Engineer: The target is a Gammaproteobacteria SDR family NAD(P)-dependent oxidoreductase: MTESTNNMVWRDGVAVITGAASGIGEALARHAACELGMKVVLADIAEQPLQALAAELSEQGCEVLALRTDVADAASMIQLAEKTRSHFGDVTLLINNAGIETLGFSWEIPAAQWDKILRVNIHGVVNGVNAFAGAMLDSGKRCVIANMSSIAGISISPIQASYVMSKHAVLSFTECLHLEMAMKSDKVQVSAVLPGPVKTKIFAAVAQQHDPVVAEHHQTMIDLLEANGMTAQAAAETIFEQLGKGQFWVSTHPEMTAMMAKQRAANLASLATPLMAMDSAFKVD

The starting minibinder is: GNRDAVFDLFDELARQERRLRRHGGDDPEIIDEMLRELRDFVRDSDFSDDEEEEILAFIDRKDDKIRRGLISLPALFFFLKFILIFLFFR

This is the structural model for those sequences.
């Protein structure tokens, strides 16, 4: 079932990808358009990079449509859905990928910045589902809804609490959504995507930090992603491979995901005080 | 192998964190001693030469900021934990 279903999702399919102007979202859009031959709607709030990407892909012969979109705005997402349907018809792939990072000690992050990250990272996913899921179900076509969580959806870190909280919320929402879709259809696949370290500008885009500890963490993460991060292209390739296999759990770094999930489960089961640690008891073979 | 060194250093950081809570973090002599012990632990661990150099260089870059009071030893331990996670999965 899943083998045939996923070919029908790509072939003659329509993808909507939020956060498409940069990072993993850009790589996913390129892969969908160029490697899979899908019609792709590119959604992002950053209009100039979005239009530049659309022009590049169109020059290569891909069928794309760039639509400036604020995922935090429910009305903007409804307009994205309406314009997508008008231009390309029924959607077969929705990737709720738009996301931002915010650094700081939790009590020192300004309320407006707290609001911004929660609205983008959480409401942006909810708004995407609200705008698209009903029509995807009603189309009777085989479809995929993929929500971008993170390894931060199953792990903890100081200084990144707003991001960590938002990705935990997306993960649990996606699990619930999967169960709900299974009650309604055997044609709509739901997937939670957990990227590990991917070479993107997510930390470089964060504003300069005044607190010395936060500033040092900021620079450390920039350096670590540059030196060690998987390319966004490689991340997109393995994400689409796993989506194509019908997997609910999609990881760019399966060993890291497995170790961190085991450690989190054990910490919760033992009611242990949280510690940012790695324990050899959680090695995976 | 090298992965065991990552687990060993995580354990050592936890030990150092407990020690710091007992003695406080603002005595320059204790800070000097703990930084020296941390470097010695890294050198004595089974990291590859490249990994050892990377970890020690990171500690060295933070040494001045710690002595100037700009960042704390617990902050250094936190940064090292990220370094170790990336090394483990590299």
């Amino acid at each position: 079932m899943t083998e045939s279903t996923n070919n029908m999702v790509w072939r003659d399919g329509v993808a909507v990808i939020t956060g498409a102007a940069s990072g993993i979202g850009e790589a996913l859009a390129r892969h969908a358009a160029c490697e899979l031959g899908m019609k792709v709607v590119l959604a992002d709030i950053a209009e100039q990079p979005l239009q530049a990407l659309a022009a590049e892909l169109s020059e290569q012969g891909c069928e794309v449509l760039a639509l400036r979109t604020d995922v935090a705005d429910a009305a903007s997402m409804i307009q994205l859905a309406e314009k997508t349907r008008s231009h390309f018809g029924d959607v077969t792939l929705l990737i709720n990928n738009a996301g931002i990072e915010t650094l700081g000690f939790s009590w020192e992050i300004p309320a407006a910045q707290w609001d911004k990250i929660l609205r983008v990272n959480i409401h942006g996913v909810v708004n995407g589902v609200n705008a698209f899921a009903g029509a995807m179900l009603d189309s009777g076509k085989r479809c995929v809804i993929a929500n971008m969580s993170s390894i931060a959806g199953i792990s903890i870190s100081p200084i990144q609490a707003s991001y960590v909280m938002s990705k935990h919320a997306v993960l649990s929402f996606t699990e619930c959504l999967h169960l709900e879709m299974a009650m309604k259809s055997d044609k709509v696949q739901v997937s939670a995507v957990l990227p590990g370290p991917v070479k993107t500008k997510i930390f470089a885009a964060v504003a300069q930090q005044h607190d010395p500890v936060v500033a040092e963490h900021h620079q450390t993460m920039i350096d670590l992603l540059e030196a060690n991060g998987m390319t966004a292209q490689a991340a997109a390739e393995t994400i689409f491979e796993q989506l194509g296999k019908g997997q609910f759990w999609v990881s760019t770094h399966p060993e890291m995901t497995a170790m961190m999930a085991k450690q989190r489960a054990a910490n919760l089961a033992s009611l242990a005080t949280p510690l940012m640690a790695m324990d050899s008891a959680f090695k995976v073979d | 192998g090298n992965r065991d060194a990552v687990f060993d250093l995580f354990d050592e950081l936890a030990r150092q964190e407990r020690r710091l809570r007992r003695h406080g973090g603002d005595d320059p002599e204790i800070i000097d001693e703990m930084l020296r012990e941390l470097r010695d632990f890294v050198r004595d661990s089974d990291f590859s030469d490249d990994e050892e150099e990377e970890i020690l260089a990171f500690i060295d870059r933070k040494d001045d900021k710690i002595r100037r009071g700009l960042i704390s030893l617990p902050a250094l331990f936190f940064f090292l934990k990220f370094i170790l996670i990336f090394l483990f999965f590299r």

Analyst: All structures and effects on binding here come from computation, not experiment.

Engineer: What does K81R+I85N do to the binder in the first trial?

Analyst: The modelled interaction gets weaker. In helix 4, K81 hydrogen-bonds to the backbone of the target's M276, whereas arginine only packs there. I85 lies against the target's M260 and M278, but asparagine just grazes M278, probably a poor polar substitute among methionines.

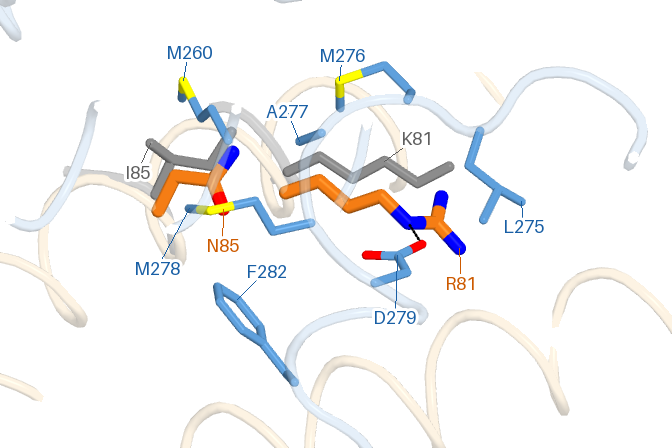
I85N and K81R near the target's M260, M276 and M278, with old side chains gray, new ones orange and target residues blue. The close-ups each come from a single predicted structure, whose polar contacts are dashed; only those that persist from model to model count as bonds in the text.

Engineer: And P74L+I83V?

Analyst: That is predicted to boost binding, and becomes the best design so far. Position 74 has no steady target contact either way, and valine at 83 loosens the packing on the target's L224, though the binder's V6 gains the target's M278. The contacts explain little; replacing proline may steady helix 4.

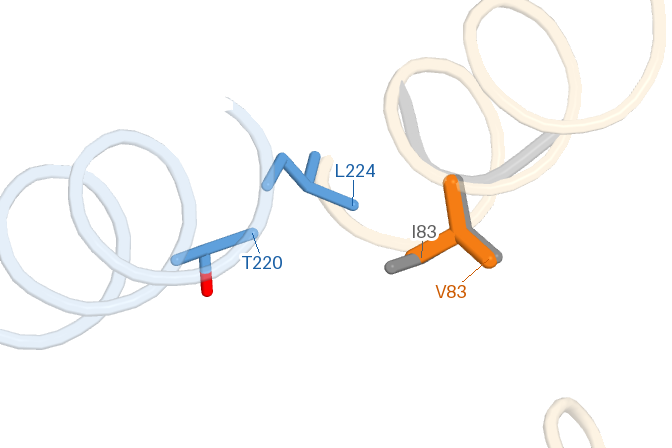
I83V beside the target's T220 and L224.

Engineer: Building on that, what about F7N+L70V+F89I?

Analyst: It underperforms in silico. F7, in helix 1, covers the target's M259, M278, D279, S280 and K283, while asparagine only brushes S280. Isoleucine at 89 keeps the target's M256 and gains P197, but gives up E255, M259 and M278. Losing the broad rings likely outweighs V70 settling on the target's P212.

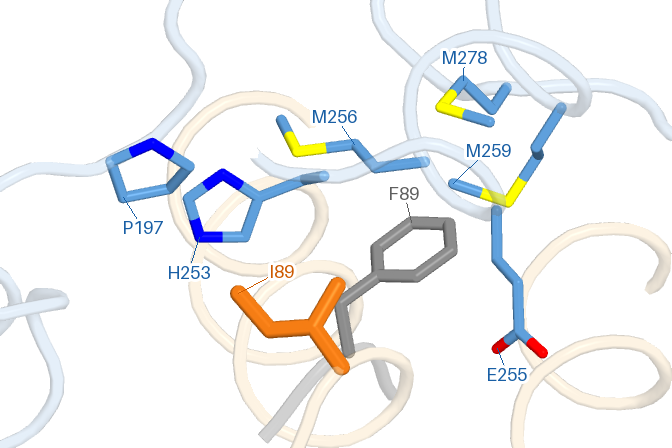
F89I amid the target's P197, E255, M256, M259 and M278.

Engineer: How does F79H+L87R fare?

Analyst: The pair is predicted to be harmful. Histidine at 79 trades the target's V213 for T220 and adds a hydrogen bond to H217, while R87 reaches the target's N228. Meanwhile, the binder's I71 and A75 lose the target's P212 and V213 respectively, which may offset those gains.

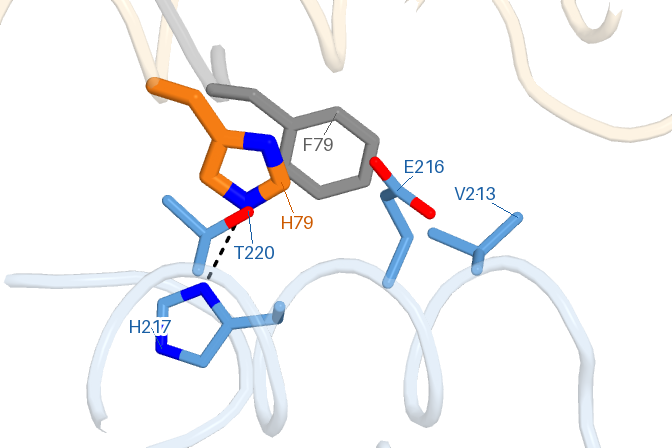
F79H with the target's V213, E216, H217 and T220.

Engineer: What happens with F10Y+L70I?

Analyst: Predicted binding diminishes. Tyrosine at 10 keeps the target's M278 but loses A277, and the binder's nearby F7 slips off M278 and D279. Loop residue I70 gains the target's P212. The added hydroxyl may fit poorly, though neither swap is isolated.

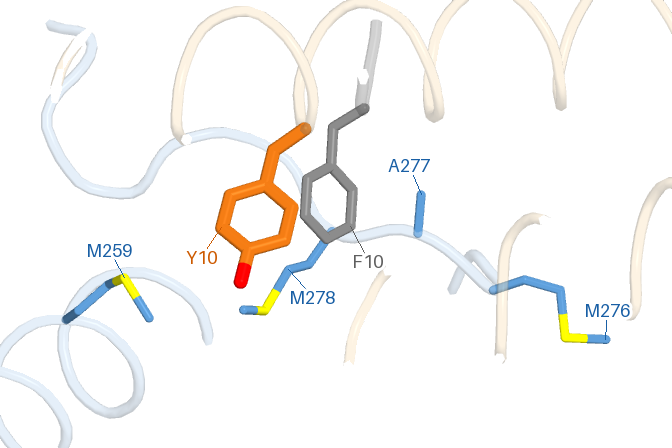
F10Y near the target's A277 and M278.

Engineer: And F7L+F78L?

Analyst: The modelled interaction weakens. Leucine at 7 exchanges the ring's broad footprint for the target's F282. At 78, leucine holds the target's P158 and M276 but misses I159 and H217. Both stay hydrophobic, so size and shape seem to matter too.

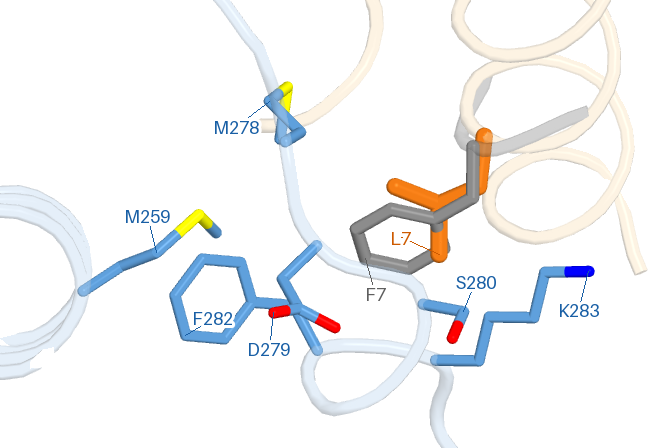
F7L alongside the target's M259, M278, D279, S280, F282 and K283.

Engineer: What does the F82R+F89Y trial give?

Analyst: It is predicted to be damaging. Arginine at 82 hydrogen-bonds to the target's S157 and Q160 but loses the ring's packing on H217, and tyrosine at 89 retains only the target's M256. The new bonds may not repay placing a charge between the target's M221 and M276.

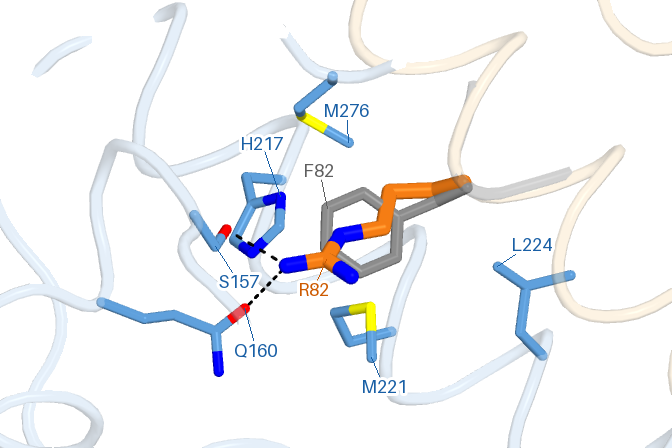
F82R among the target's S157, Q160, H217, M221 and M276.

Engineer: What about F79H+F88V?

Analyst: This underperforms by a wide margin in silico. H79 again bonds to the target's H217. F88 rests on the target's M259 and M278, whereas valine makes no steady contact. The earlier H79 trial falls less, which suggests that shortening 88 is costly.

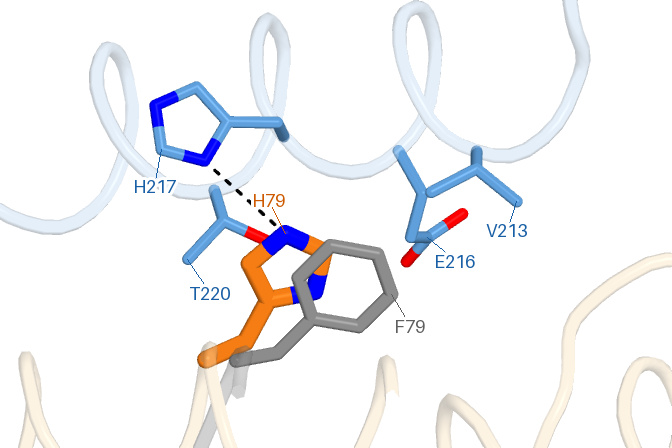
F79H facing the target's V213, E216, H217 and T220.

Engineer: And I71L+F78L?

Analyst: Binding is predicted to diminish. Loop residue 71 moves from the target's P212 toward E216, keeping V213. L78 again misses the target's I159 and H217. That shared loss points toward a ring at 78, although F78L never appears alone.

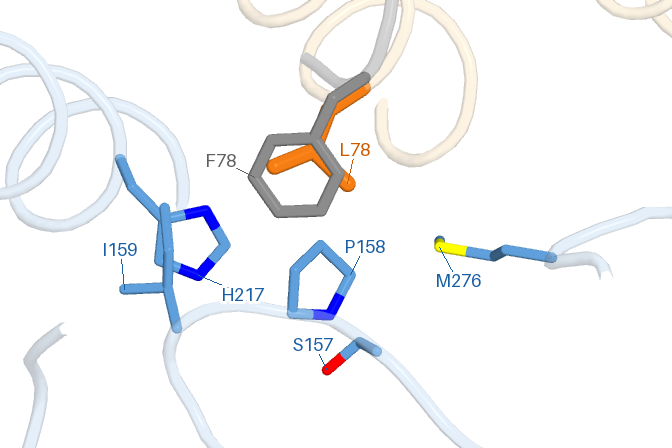
F78L with the target's P158, I159, H217 and M276.

Engineer: How does F10M+A75L+F79H do?

Analyst: It outperforms in silico and becomes the best design so far. Methionine at 10 keeps the target's M278, leucine at 75 packs on the target's E216 instead of V213, and H79 bonds to the target's H217. The pose shifts: the binder's D11 hydrogen-bonds to the target's S280, while its R3 and D4 lose salt bridges to the target's E255 and K283. Since H79 also appears in weaker designs, the benefit probably depends on its partners.

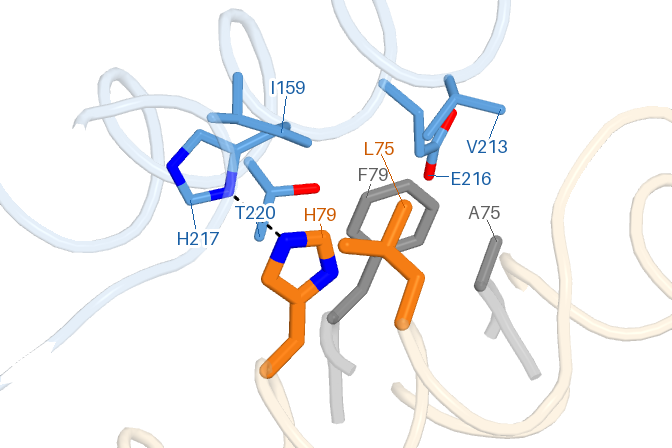
F79H and A75L by the target's V213, E216, H217 and T220.

Engineer: From there, what about L70M+L74A+H79F?

Analyst: The modelled interaction gets weaker. Phenylalanine at 79 cannot hydrogen-bond to the target's H217 and also leaves E216. L74 packs on the target's M276 in this pose, and alanine hardly reaches it. Position 70 stays marginal, so the other losses are likelier causes.

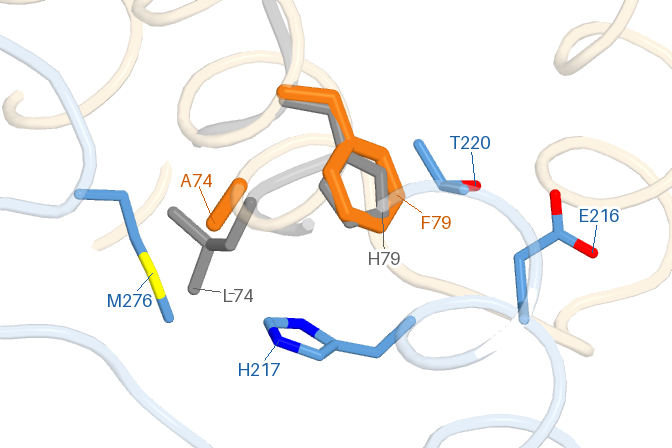
H79F and L74A near the target's E216, H217, T220 and M276.

Engineer: And K81N+R90P?

Analyst: That is predicted to be harmful. Asparagine at 81 keeps the target's M278, bonds to its backbone and adds A277. Proline at the binder's end loses R90's hydrogen bond to the target's N228 and merely skims H253. The contacts leave the cause unsettled.

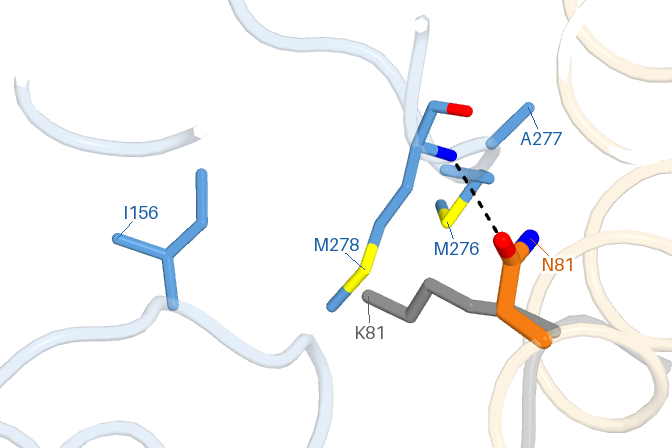
K81N beside the target's M276, A277 and M278.

Engineer: What does R68A+S72P+R90P do?

Analyst: It is predicted to be tolerated, with essentially no change, so it isn't kept. Position 68 has no steady contact either way, and proline at 72 gains the target's V213. The bond to the target's N228 disappears again, so it seems dispensable or compensated here.

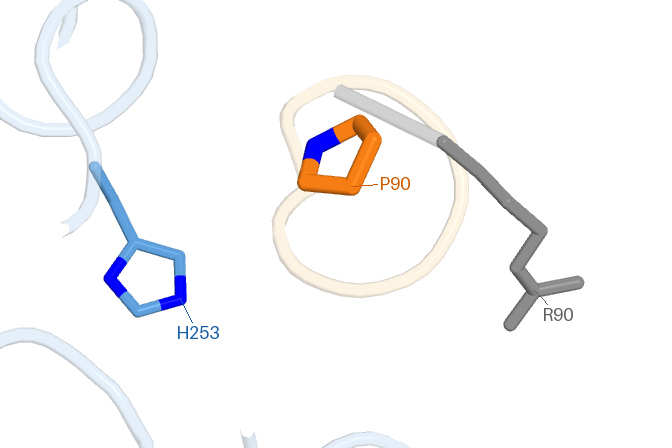
R90P near the target's H253, with the old binder laid onto the new pose.

Engineer: And R21L+K65L+R90P?

Analyst: This trial underperforms in silico. Leucine at 21 loses arginine's hydrogen bond to the backbone of the target's P274. Leucine at 65 still packs on the target's E216 but cannot form lysine's salt bridge. Because the previous trial tolerates P90, these polar losses are the likelier explanation.

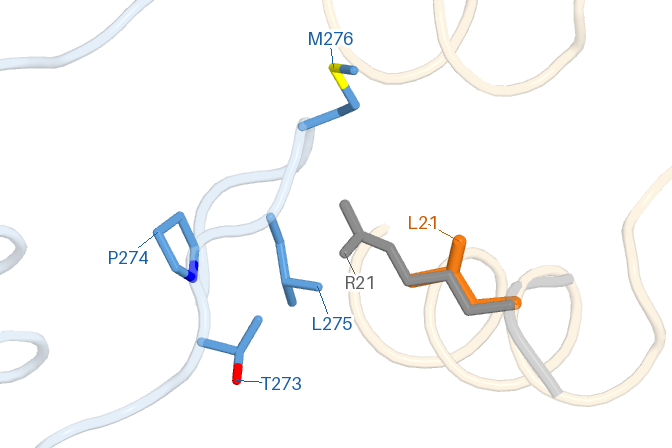
R21L next to the target's P274 and L275.

Engineer: What about R15D+M34Y+L87R?

Analyst: The combination is predicted to be harmless but no better, and isn't carried forward. Positions 15 and 34 have no steady target contact before or after, and R87 only grazes the target's N228. Such peripheral positions plausibly have little influence.

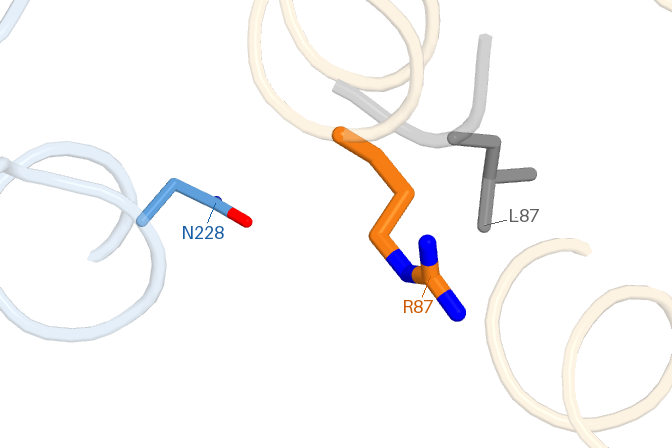
L87R near the target's N228.

Engineer: And M10F+L75A+F82L?

Analyst: The modelled interaction gets much weaker. F10 regains the target's A277, A75 returns from the target's E216 to V213, and leucine at 82 leaves the target's M221 for M276. The pose shifts, and the binder's D11 loses its bonds to the target's S280. Undoing the earlier swaps and shrinking 82 could both contribute.

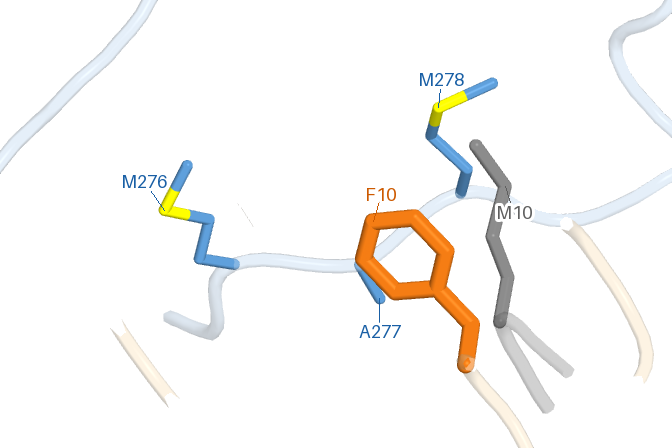
M10F with the target's M276, A277 and M278.

Engineer: Which design is best overall?

Analyst: The one carrying F10M+P74L+A75L+F79H+I83V, predicted to bind far better than the start, with a confidently modelled interface: GNRDAVFDLMDELARQERRLRRHGGDDPEIIDEMLRELRDFVRDSDFSDDEEEEILAFIDRKDDKIRRGLISLLLLFFHLKFVLIFLFFR

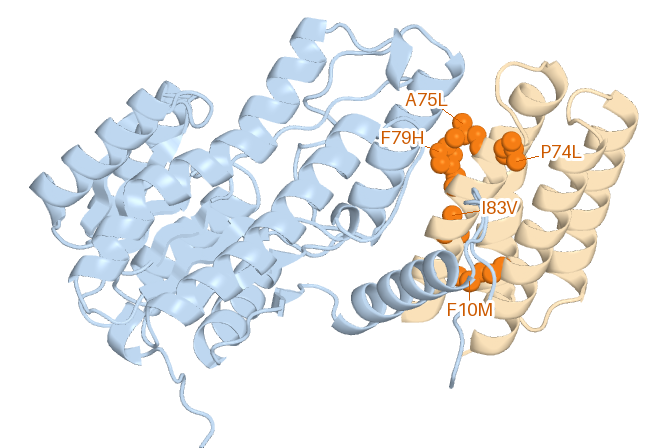
The final complex, with the target pale blue, the binder pale orange and side chains differing from the start as orange spheres.

Engineer: What does this target want from a binder?

Analyst: The predictions favor large hydrophobic side chains against its methionine-rich surface. In helix 4, the binder's F78 covers the target's P158, H217 and M276, F82 meets M221, and F88 and F89 share M259. The binder's F86, never varied, spans the target's P197, L224 and M256. From helix 1, F7 adds packing on the target's M259 and F282.

They also favor polar partners around that core: the binder's K62 and K65 for the target's E216, D11 for S280, and R21 for the P274 backbone. Histidine at 79, bonding to the target's H217, is favored together with methionine at 10 and leucine at 75, in a design with leucine at 74.

With swaps always grouped, individual blame remains an inference. Still, the predictions argue against shrinking the rings at 7, 78, 82, 88 and 89, putting polar side chains at 82 or 85, or stripping the charges at 21 and 65, even when new hydrogen bonds appear elsewhere.